The starting design was a nanobody, modelled with its CDR loops and part of its framework against a largely helical face of an HTH merR-type domain-containing protein from Sphaerisporangium. All the effects described here were judged at the interface of computed structures, and neither structures nor outcomes were measured.

Target sequence: MTRGAKAVVEATGVPRTTLMRWVEEGLLQPRPRGRGTPQEWPAAEVAIAVLLARLVAAGMHTAPAAAVARTVVAFGLDEVELGQGLTLKIAPPPI

Starting nanobody: QVQLQESGGGVVGPGGSLRLACAFSGRISPGLIKAWFRQTPGEERDFVAAIDDPTGTKSYGDFVEGRFTITRDNAKNTVNLQMNFLKPEDTADYYCAASTEDDDGNRSTYWGQGTQVTVSS

Residues are numbered sequentially along each chain, without an antibody numbering scheme. The binder's Ile33, Ala35, Phe37, Ser99 and Thr109 gathered around Phe75, at the end of a target helix, while framework residues Phe37 and Phe47 covered target Leu77. In CDR2, Asp52 and Thr57 rested on Ala67 of the same helix, and nearby Tyr60 made a backbone hydrogen bond with the target strand at Glu81. Like charges met where binder Asp62 approached target Glu79 and binder Arg107 approached target Arg70.

The first design, I33V/S99Y, changed two binder residues that touched target Phe75: Ile33 in CDR1, which also met Arg70, and Ser99 in CDR3. Predicted affinity rose sharply, and this became the parent sequence. Val33 kept both contacts, while Tyr99 lay against target Arg70 and Ala74. Binder Asp52 gained a salt bridge to Arg70, Pro54 closed against that arginine, and Arg107 no longer crowded it. A broad ring beside a trimmed neighbor may have seated Arg70 better, although the two changes were not tested apart.

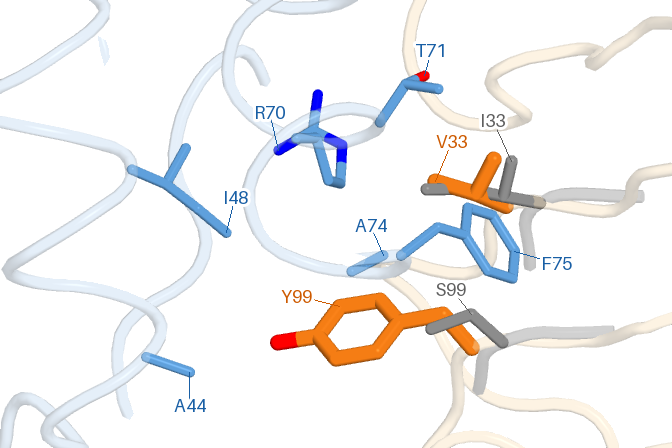
I33V/S99Y near target Arg70, Ala74 and Phe75, with old side chains in gray, new ones in orange and target residues in blue. The close-ups each come from a single predicted structure, whose polar contacts are dashed; only those that persist from model to model count as bonds in the text.

In T57F/N106D, the binder's Thr57 had touched target Ala67, and Asn106 in CDR3 had only grazed target Arg31. Predicted affinity held level, so the parent sequence stayed. Phe57 extended to target Pro64 and Asp106 formed a salt bridge with Arg31, but these plausible additions brought no net benefit.

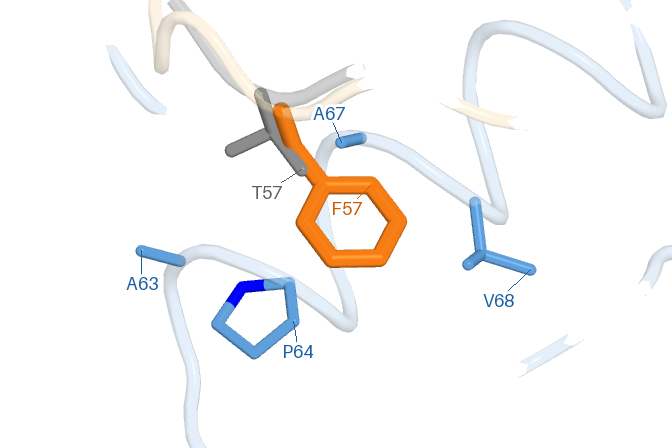
T57F beside target Ala63, Pro64, Ala67 and Val68.

T57F recurred in G31I/T57F/T100V/E101K. Binder Gly31 had made a backbone hydrogen bond to target Gln29, Thr57 had touched Ala67, Thr100 had no steady partner, and Glu101 had paired with target Arg31. The design was superior by the score and became the parent sequence, carrying all four changes forward. Phe57 covered target Ala63, Pro64 and Ala67, a nonpolar patch suited to a ring, and Lys101 hydrogen-bonded to Gln29. Ile31 and Val100 made no lasting contact. Elsewhere, binder Leu32 met Arg70, Asn106 bonded to Arg31 and Trp111 reached Phe75. The gain may have come from this wider settling and could not be assigned to one change.

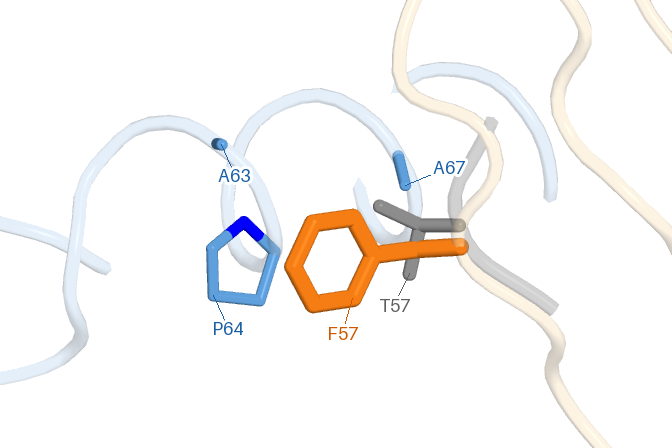
T57F with target Ala63, Pro64 and Ala67.

D104Y/N106D addressed the CDR3 tip, where Asp104 brushed target Arg31 and Asn106 hydrogen-bonded to it. The design was predicted neither to stabilize nor to destabilize the complex, and was not kept. Tyr104 bonded to Arg31 through the backbone, and Asp106 made a salt bridge. At an exposed edge, such a charge pair may barely repay the cost of shedding water.

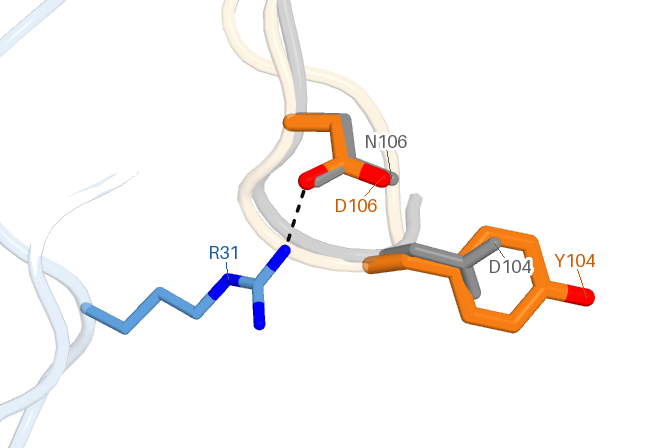
D104Y/N106D near target Arg31.

D52V/G105D replaced the binder aspartate that touched target Ala67 and paired with Arg70, along with a CDR3 glycine that skimmed target Arg31 and Pro42. Predicted affinity fell steeply. No reliable binding arrangement emerged, so there were no new contacts to read. Valine could not have supplied the charge partner for Arg70, but losing glycine could also have strained the loop.

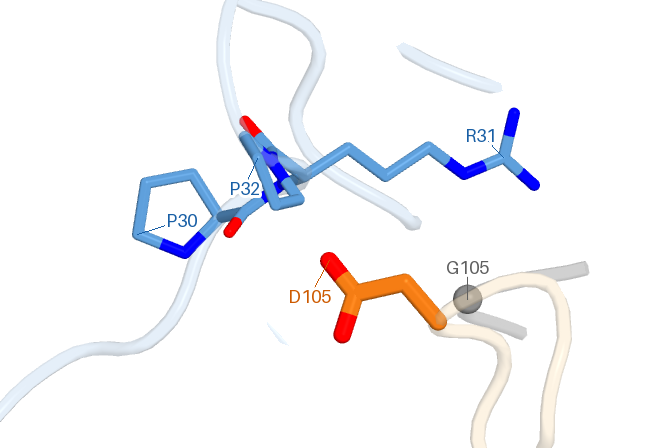
G105D near target Pro30, Arg31 and Pro32.

N106D/T109V altered the binder's hydrogen-bond partner for target Arg31 and a CDR3 threonine lying against target Phe75. The score did not separate it from the parent sequence, which was retained. Asp106 again formed its salt bridge, and Val109 stayed on Phe75 while binder Trp111 lost that contact. Valine has much the same shape as threonine, which seemed to be enough here.

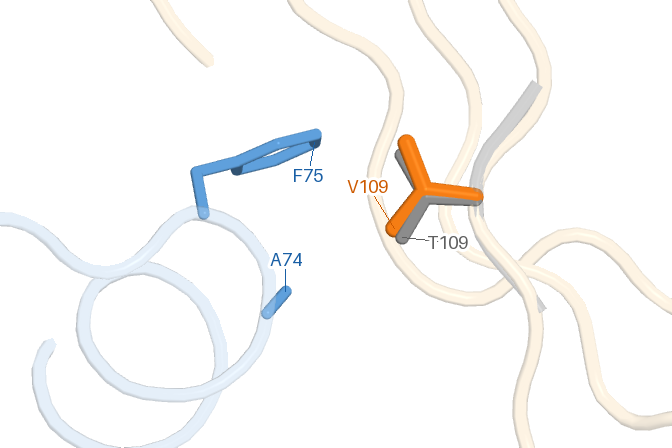
T109V beside target Ala74 and Phe75.

In L32M/P54S/S59K/Y99V, three of the replaced binder residues, Leu32, Pro54 and Tyr99, had surrounded target Arg70. Tyr99 had also touched Ala74, and Ser59 had lightly met target Val68 and Thr71. The combination was predicted to diminish binding greatly, and the model could not place the nanobody with confidence. Disturbing so much of the arginine's surroundings was a plausible cause, as was putting lysine near a largely nonpolar surface.

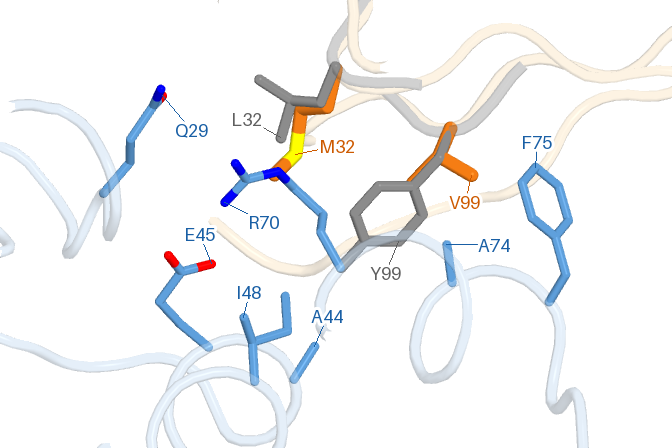
Y99V and L32M laid onto the parent's pose, near target Glu45, Arg70, Ala74 and Phe75.

I28T/D104Y paired a change at binder Ile28, a CDR1 residue without a regular target partner, with one at Asp104, on the fringe of target Arg31. Predicted affinity was essentially unchanged, and the parent sequence stood. Thr28 likewise stayed clear of the target, and Tyr104 repeated its backbone bond to Arg31. Neither side chain appeared to contribute much.

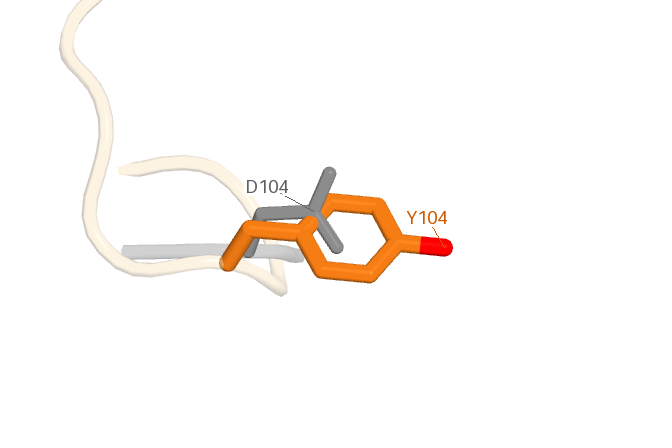
D104Y, with no target residue close enough to be drawn.

P54L/T109V exchanged the CDR2 proline on target Arg70 and the threonine on target Phe75. This design scored about level with the parent sequence and was set aside. Leu54 turned to Leu27 in a target loop, Val109 kept Phe75 as Trp111 lost it, and binder Phe57 shifted from Ala63 toward Val68. The new hydrophobic contacts may simply have offset those given up.

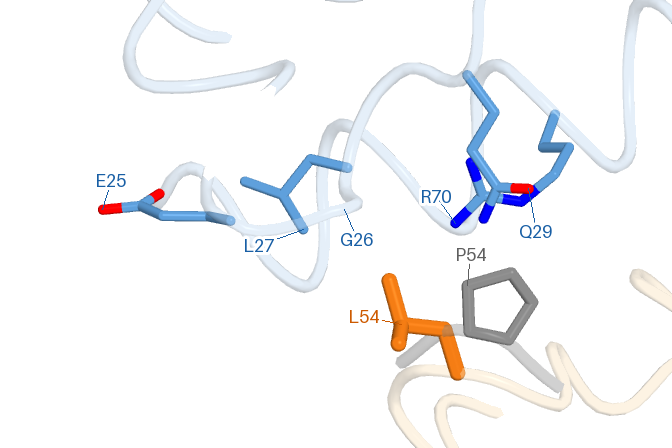
P54L with target Gly26, Leu27, Gln29 and Arg70.

L32E/P54K put charges at two binder positions that had both leaned on target Arg70. It was predicted neither to boost nor to diminish binding, leaving the parent sequence in place. Glu32 formed a salt bridge with Arg70 but also came near the like-charged target Glu45, and Lys54 touched target Gly26. Binder Asp52 lost its own bridge, so the arginine had apparently just traded one acidic partner for another.

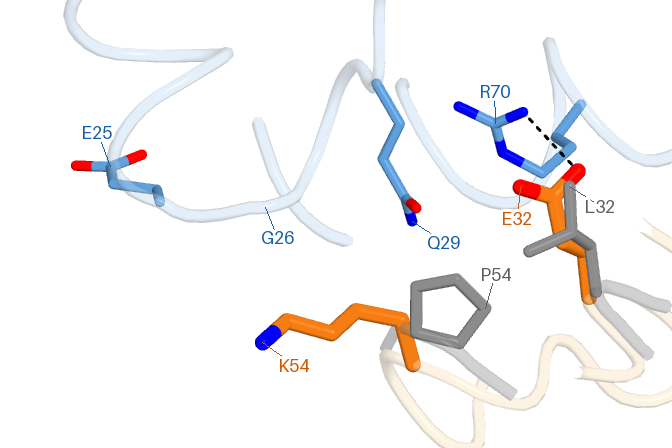
L32E/P54K near target Glu25, Gly26, Gln29 and Arg70.

In T55Y/N106D, Thr55 of CDR2 had rested against target Ala63, and Asn106 had bonded to target Arg31. The changes were predicted to destabilize the complex severely. Tyr55 still touched Ala63 and Asp106 paired with Arg31, but the binder lost the Asp52 bridge to Arg70, the Phe37 contact with Leu77 and the Phe47 contact with Thr71. Since N106D had appeared in several neutral designs, suspicion fell on position 55, where replacing threonine may have shifted the whole binding face.

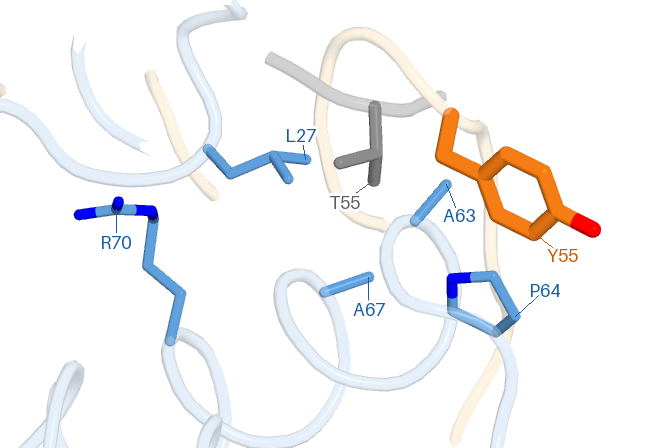
T55Y among target Leu27, Ala63, Pro64, Ala67 and Arg70.

L32F/F57Y/S59K/Y99R changed binder Leu32 on target Arg70, Phe57 on the Ala63, Pro64 and Ala67 patch, Ser59 at the margin of Val68 and Thr71, and Tyr99 on Arg70 and Ala74. It was far inferior by the score and gave no trustworthy model of the complex. Arg99 would have brought positive charge toward Arg70, though this design also shared S59K with the earlier one that lost both Tyr99 and its pose.

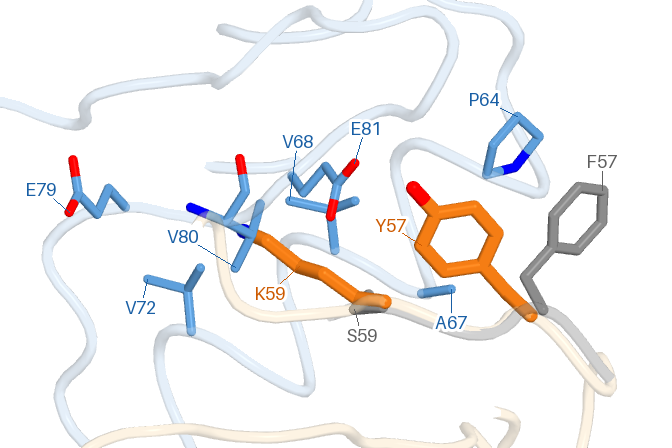
F57Y and S59K laid onto the parent's pose, near target Pro64, Ala67, Val68 and Val80.

S29D/P54F/D104E/N106D involved binder Ser29, which had no stable contact, Pro54 on target Arg70, and Asp104 and Asn106 beside target Arg31. Predicted affinity hardly moved, and nothing was carried forward. Asp29 stayed free, Phe54 lay on target Gly26 and Leu27, and Arg31 received a backbone bond from Glu104 and a salt bridge from Asp106. Extra acidity around that arginine again seemed to buy little.

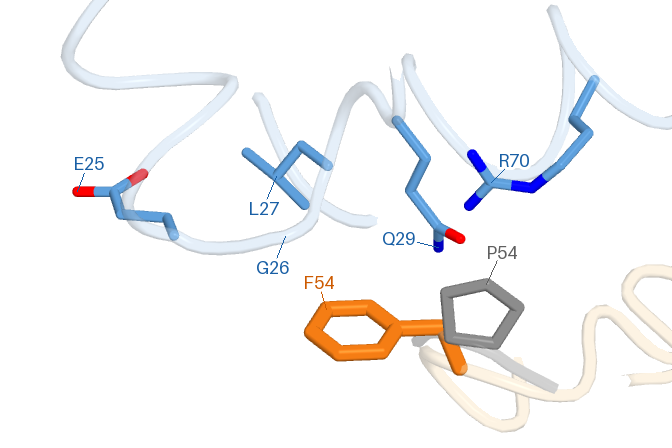
P54F with target Gly26, Leu27, Gln29 and Arg70.

T55W/D104N replaced the binder threonine on target Ala63 and the aspartate loosely adjoining target Arg31. A large drop in predicted affinity followed. Trp55 reached target Leu27 as well as Ala63, and Asn104 remained marginal. Meanwhile binder Phe37 left Leu77, Phe47 left Thr71 and Pro54 left Arg70. Position 104 had tolerated other changes, so the likelier cause was again the replacement of Thr55, with a local contact gained at the expense of distant ones.

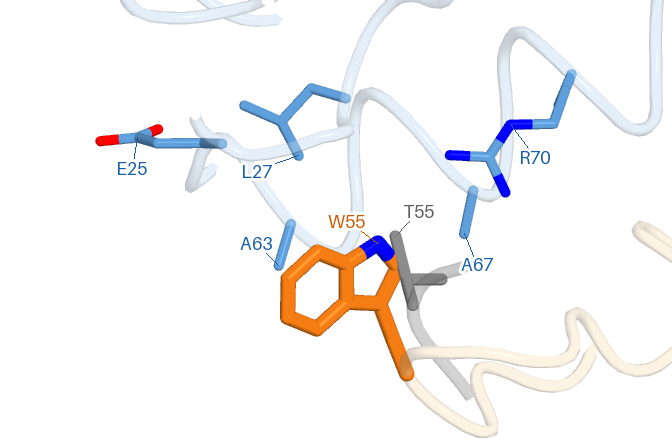
T55W near target Leu27, Ala63, Ala67 and Arg70.

With T55I/Y99E, the binder residues changed were Thr55, against target Ala63, and Tyr99, across target Arg70 and Ala74. The pair was predicted to diminish binding substantially. Ile55 kept Ala63, but Glu99 touched only Ala74 and made no salt bridge with Arg70. Binder Asp52 and Pro54 also lost their interactions with that arginine, and Arg107 drew close to it again. An opposite charge was apparently no substitute for the ring, though Ile55 may have shared the blame.

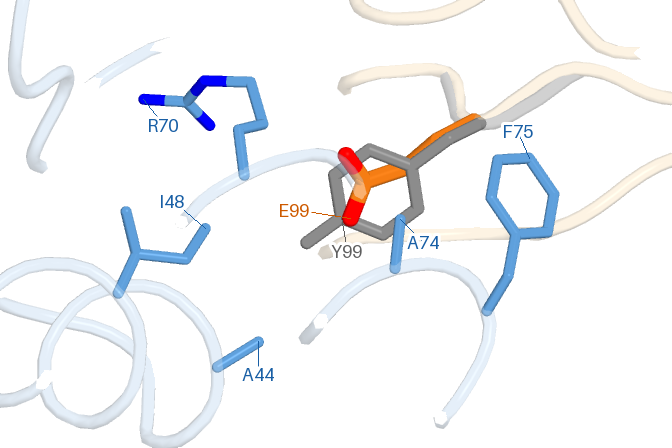
Y99E near target Ala44, Ile48, Arg70, Ala74 and Phe75.

F57W/R107P changed the binder ring covering target Ala63, Pro64 and Ala67, and a CDR3 arginine that touched target Ala44, bonded to the Gln29 backbone and paired with Glu45. The result was comparable by the score, and the parent sequence remained. Trp57 kept Pro64 and Ala67, while Pro107 kept only Ala44. Binder Lys101 took over both the backbone bond and the Glu45 salt bridge, which probably cushioned the loss of the arginine.

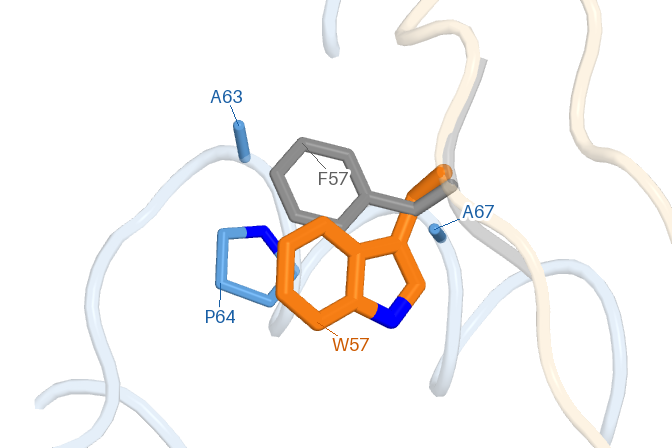
F57W beside target Ala63, Pro64 and Ala67.

In A35T/S59L/Y99I/D104A, binder Ala35 had touched target Phe75 and Tyr99 had spanned Arg70 and Ala74, while Ser59 had just reached Val68 and Thr71, and Asp104 had skirted Arg31. Predicted affinity fell a long way. Thr35 stayed on Phe75, Leu59 engaged Val68 and Thr71 more fully, and Ala104 remained peripheral. Ile99 met Ala74 and Phe75 but not Arg70, and binder Val33 lost Phe75. Uncovering Arg70 was one likely cost, and crowding near Phe75 possibly another.

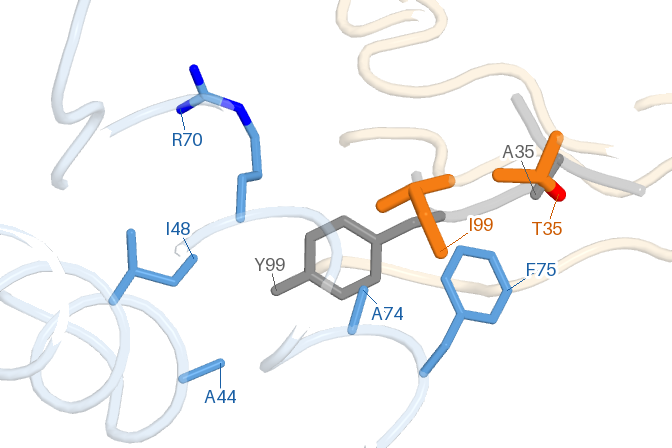
Y99I and A35T near target Arg70, Ala74 and Phe75.

L32G/T55V removed the binder leucine side chain lying on target Arg70 and swapped the threonine on target Ala63 for valine. This was predicted to destabilize the complex strongly. Gly32 made no steady contact, and although Val55 kept Ala63, the binder lost the Asp52 salt bridge and the framework contacts of Phe37 with Leu77 and Phe47 with Thr71. Valine is about the size of threonine, so bulk alone could not explain all the position 55 designs. The hydroxyl may have helped shape CDR2, but the contacts did not show this, and Gly32 could have been responsible here.

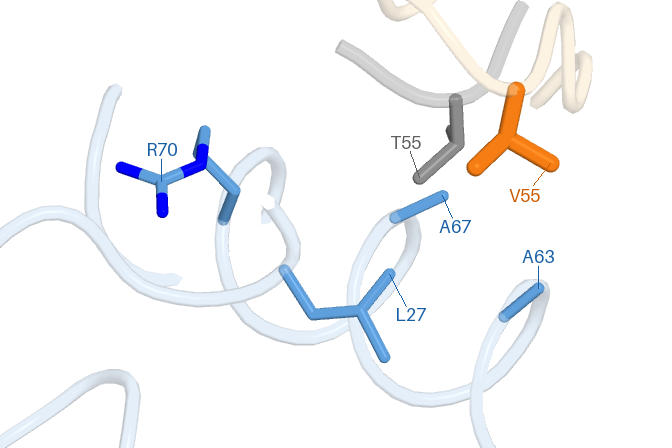
T55V near target Leu27, Ala63, Ala67 and Arg70.

The best design overall was the third, carrying G31I/I33V/T57F/S99Y/T100V/E101K. It was far superior to the start by the score, although its predicted interface was only moderately confident.

Final sequence: QVQLQESGGGVVGPGGSLRLACAFSGRISPILVKAWFRQTPGEERDFVAAIDDPTGFKSYGDFVEGRFTITRDNAKNTVNLQMNFLKPEDTADYYCAAYVKDDDGNRSTYWGQGTQVTVSS

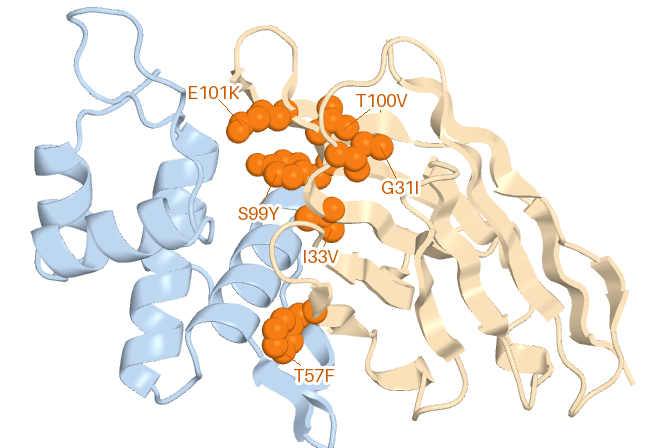
The final complex, with the target in pale blue, the binder in pale orange and side chains that differ from the start as orange spheres.

The predictions favored a binder that gripped the target helix from Ala63 to Phe75. Target Arg70 was best served by an acidic partner, Asp52, together with cover from Leu32, Val33 and Tyr99. Target Phe75 and Leu77 suited a largely hydrophobic cradle of Val33, Ala35, Phe37, Phe47 and Trp111, with threonine or valine at 109. An aromatic residue at binder position 57 fitted over Pro64 and Ala67, and a basic one at 101 or 107 met target Glu45.

The changes to avoid, by these predictions, were replacing Tyr99 or Thr55, removing the acid at 52 and enlarging Ser59. Every such design fared much worse, though each carried other changes too. Binder position 54 accepted several large side chains, and added salt bridges to target Arg31 brought no predicted gain.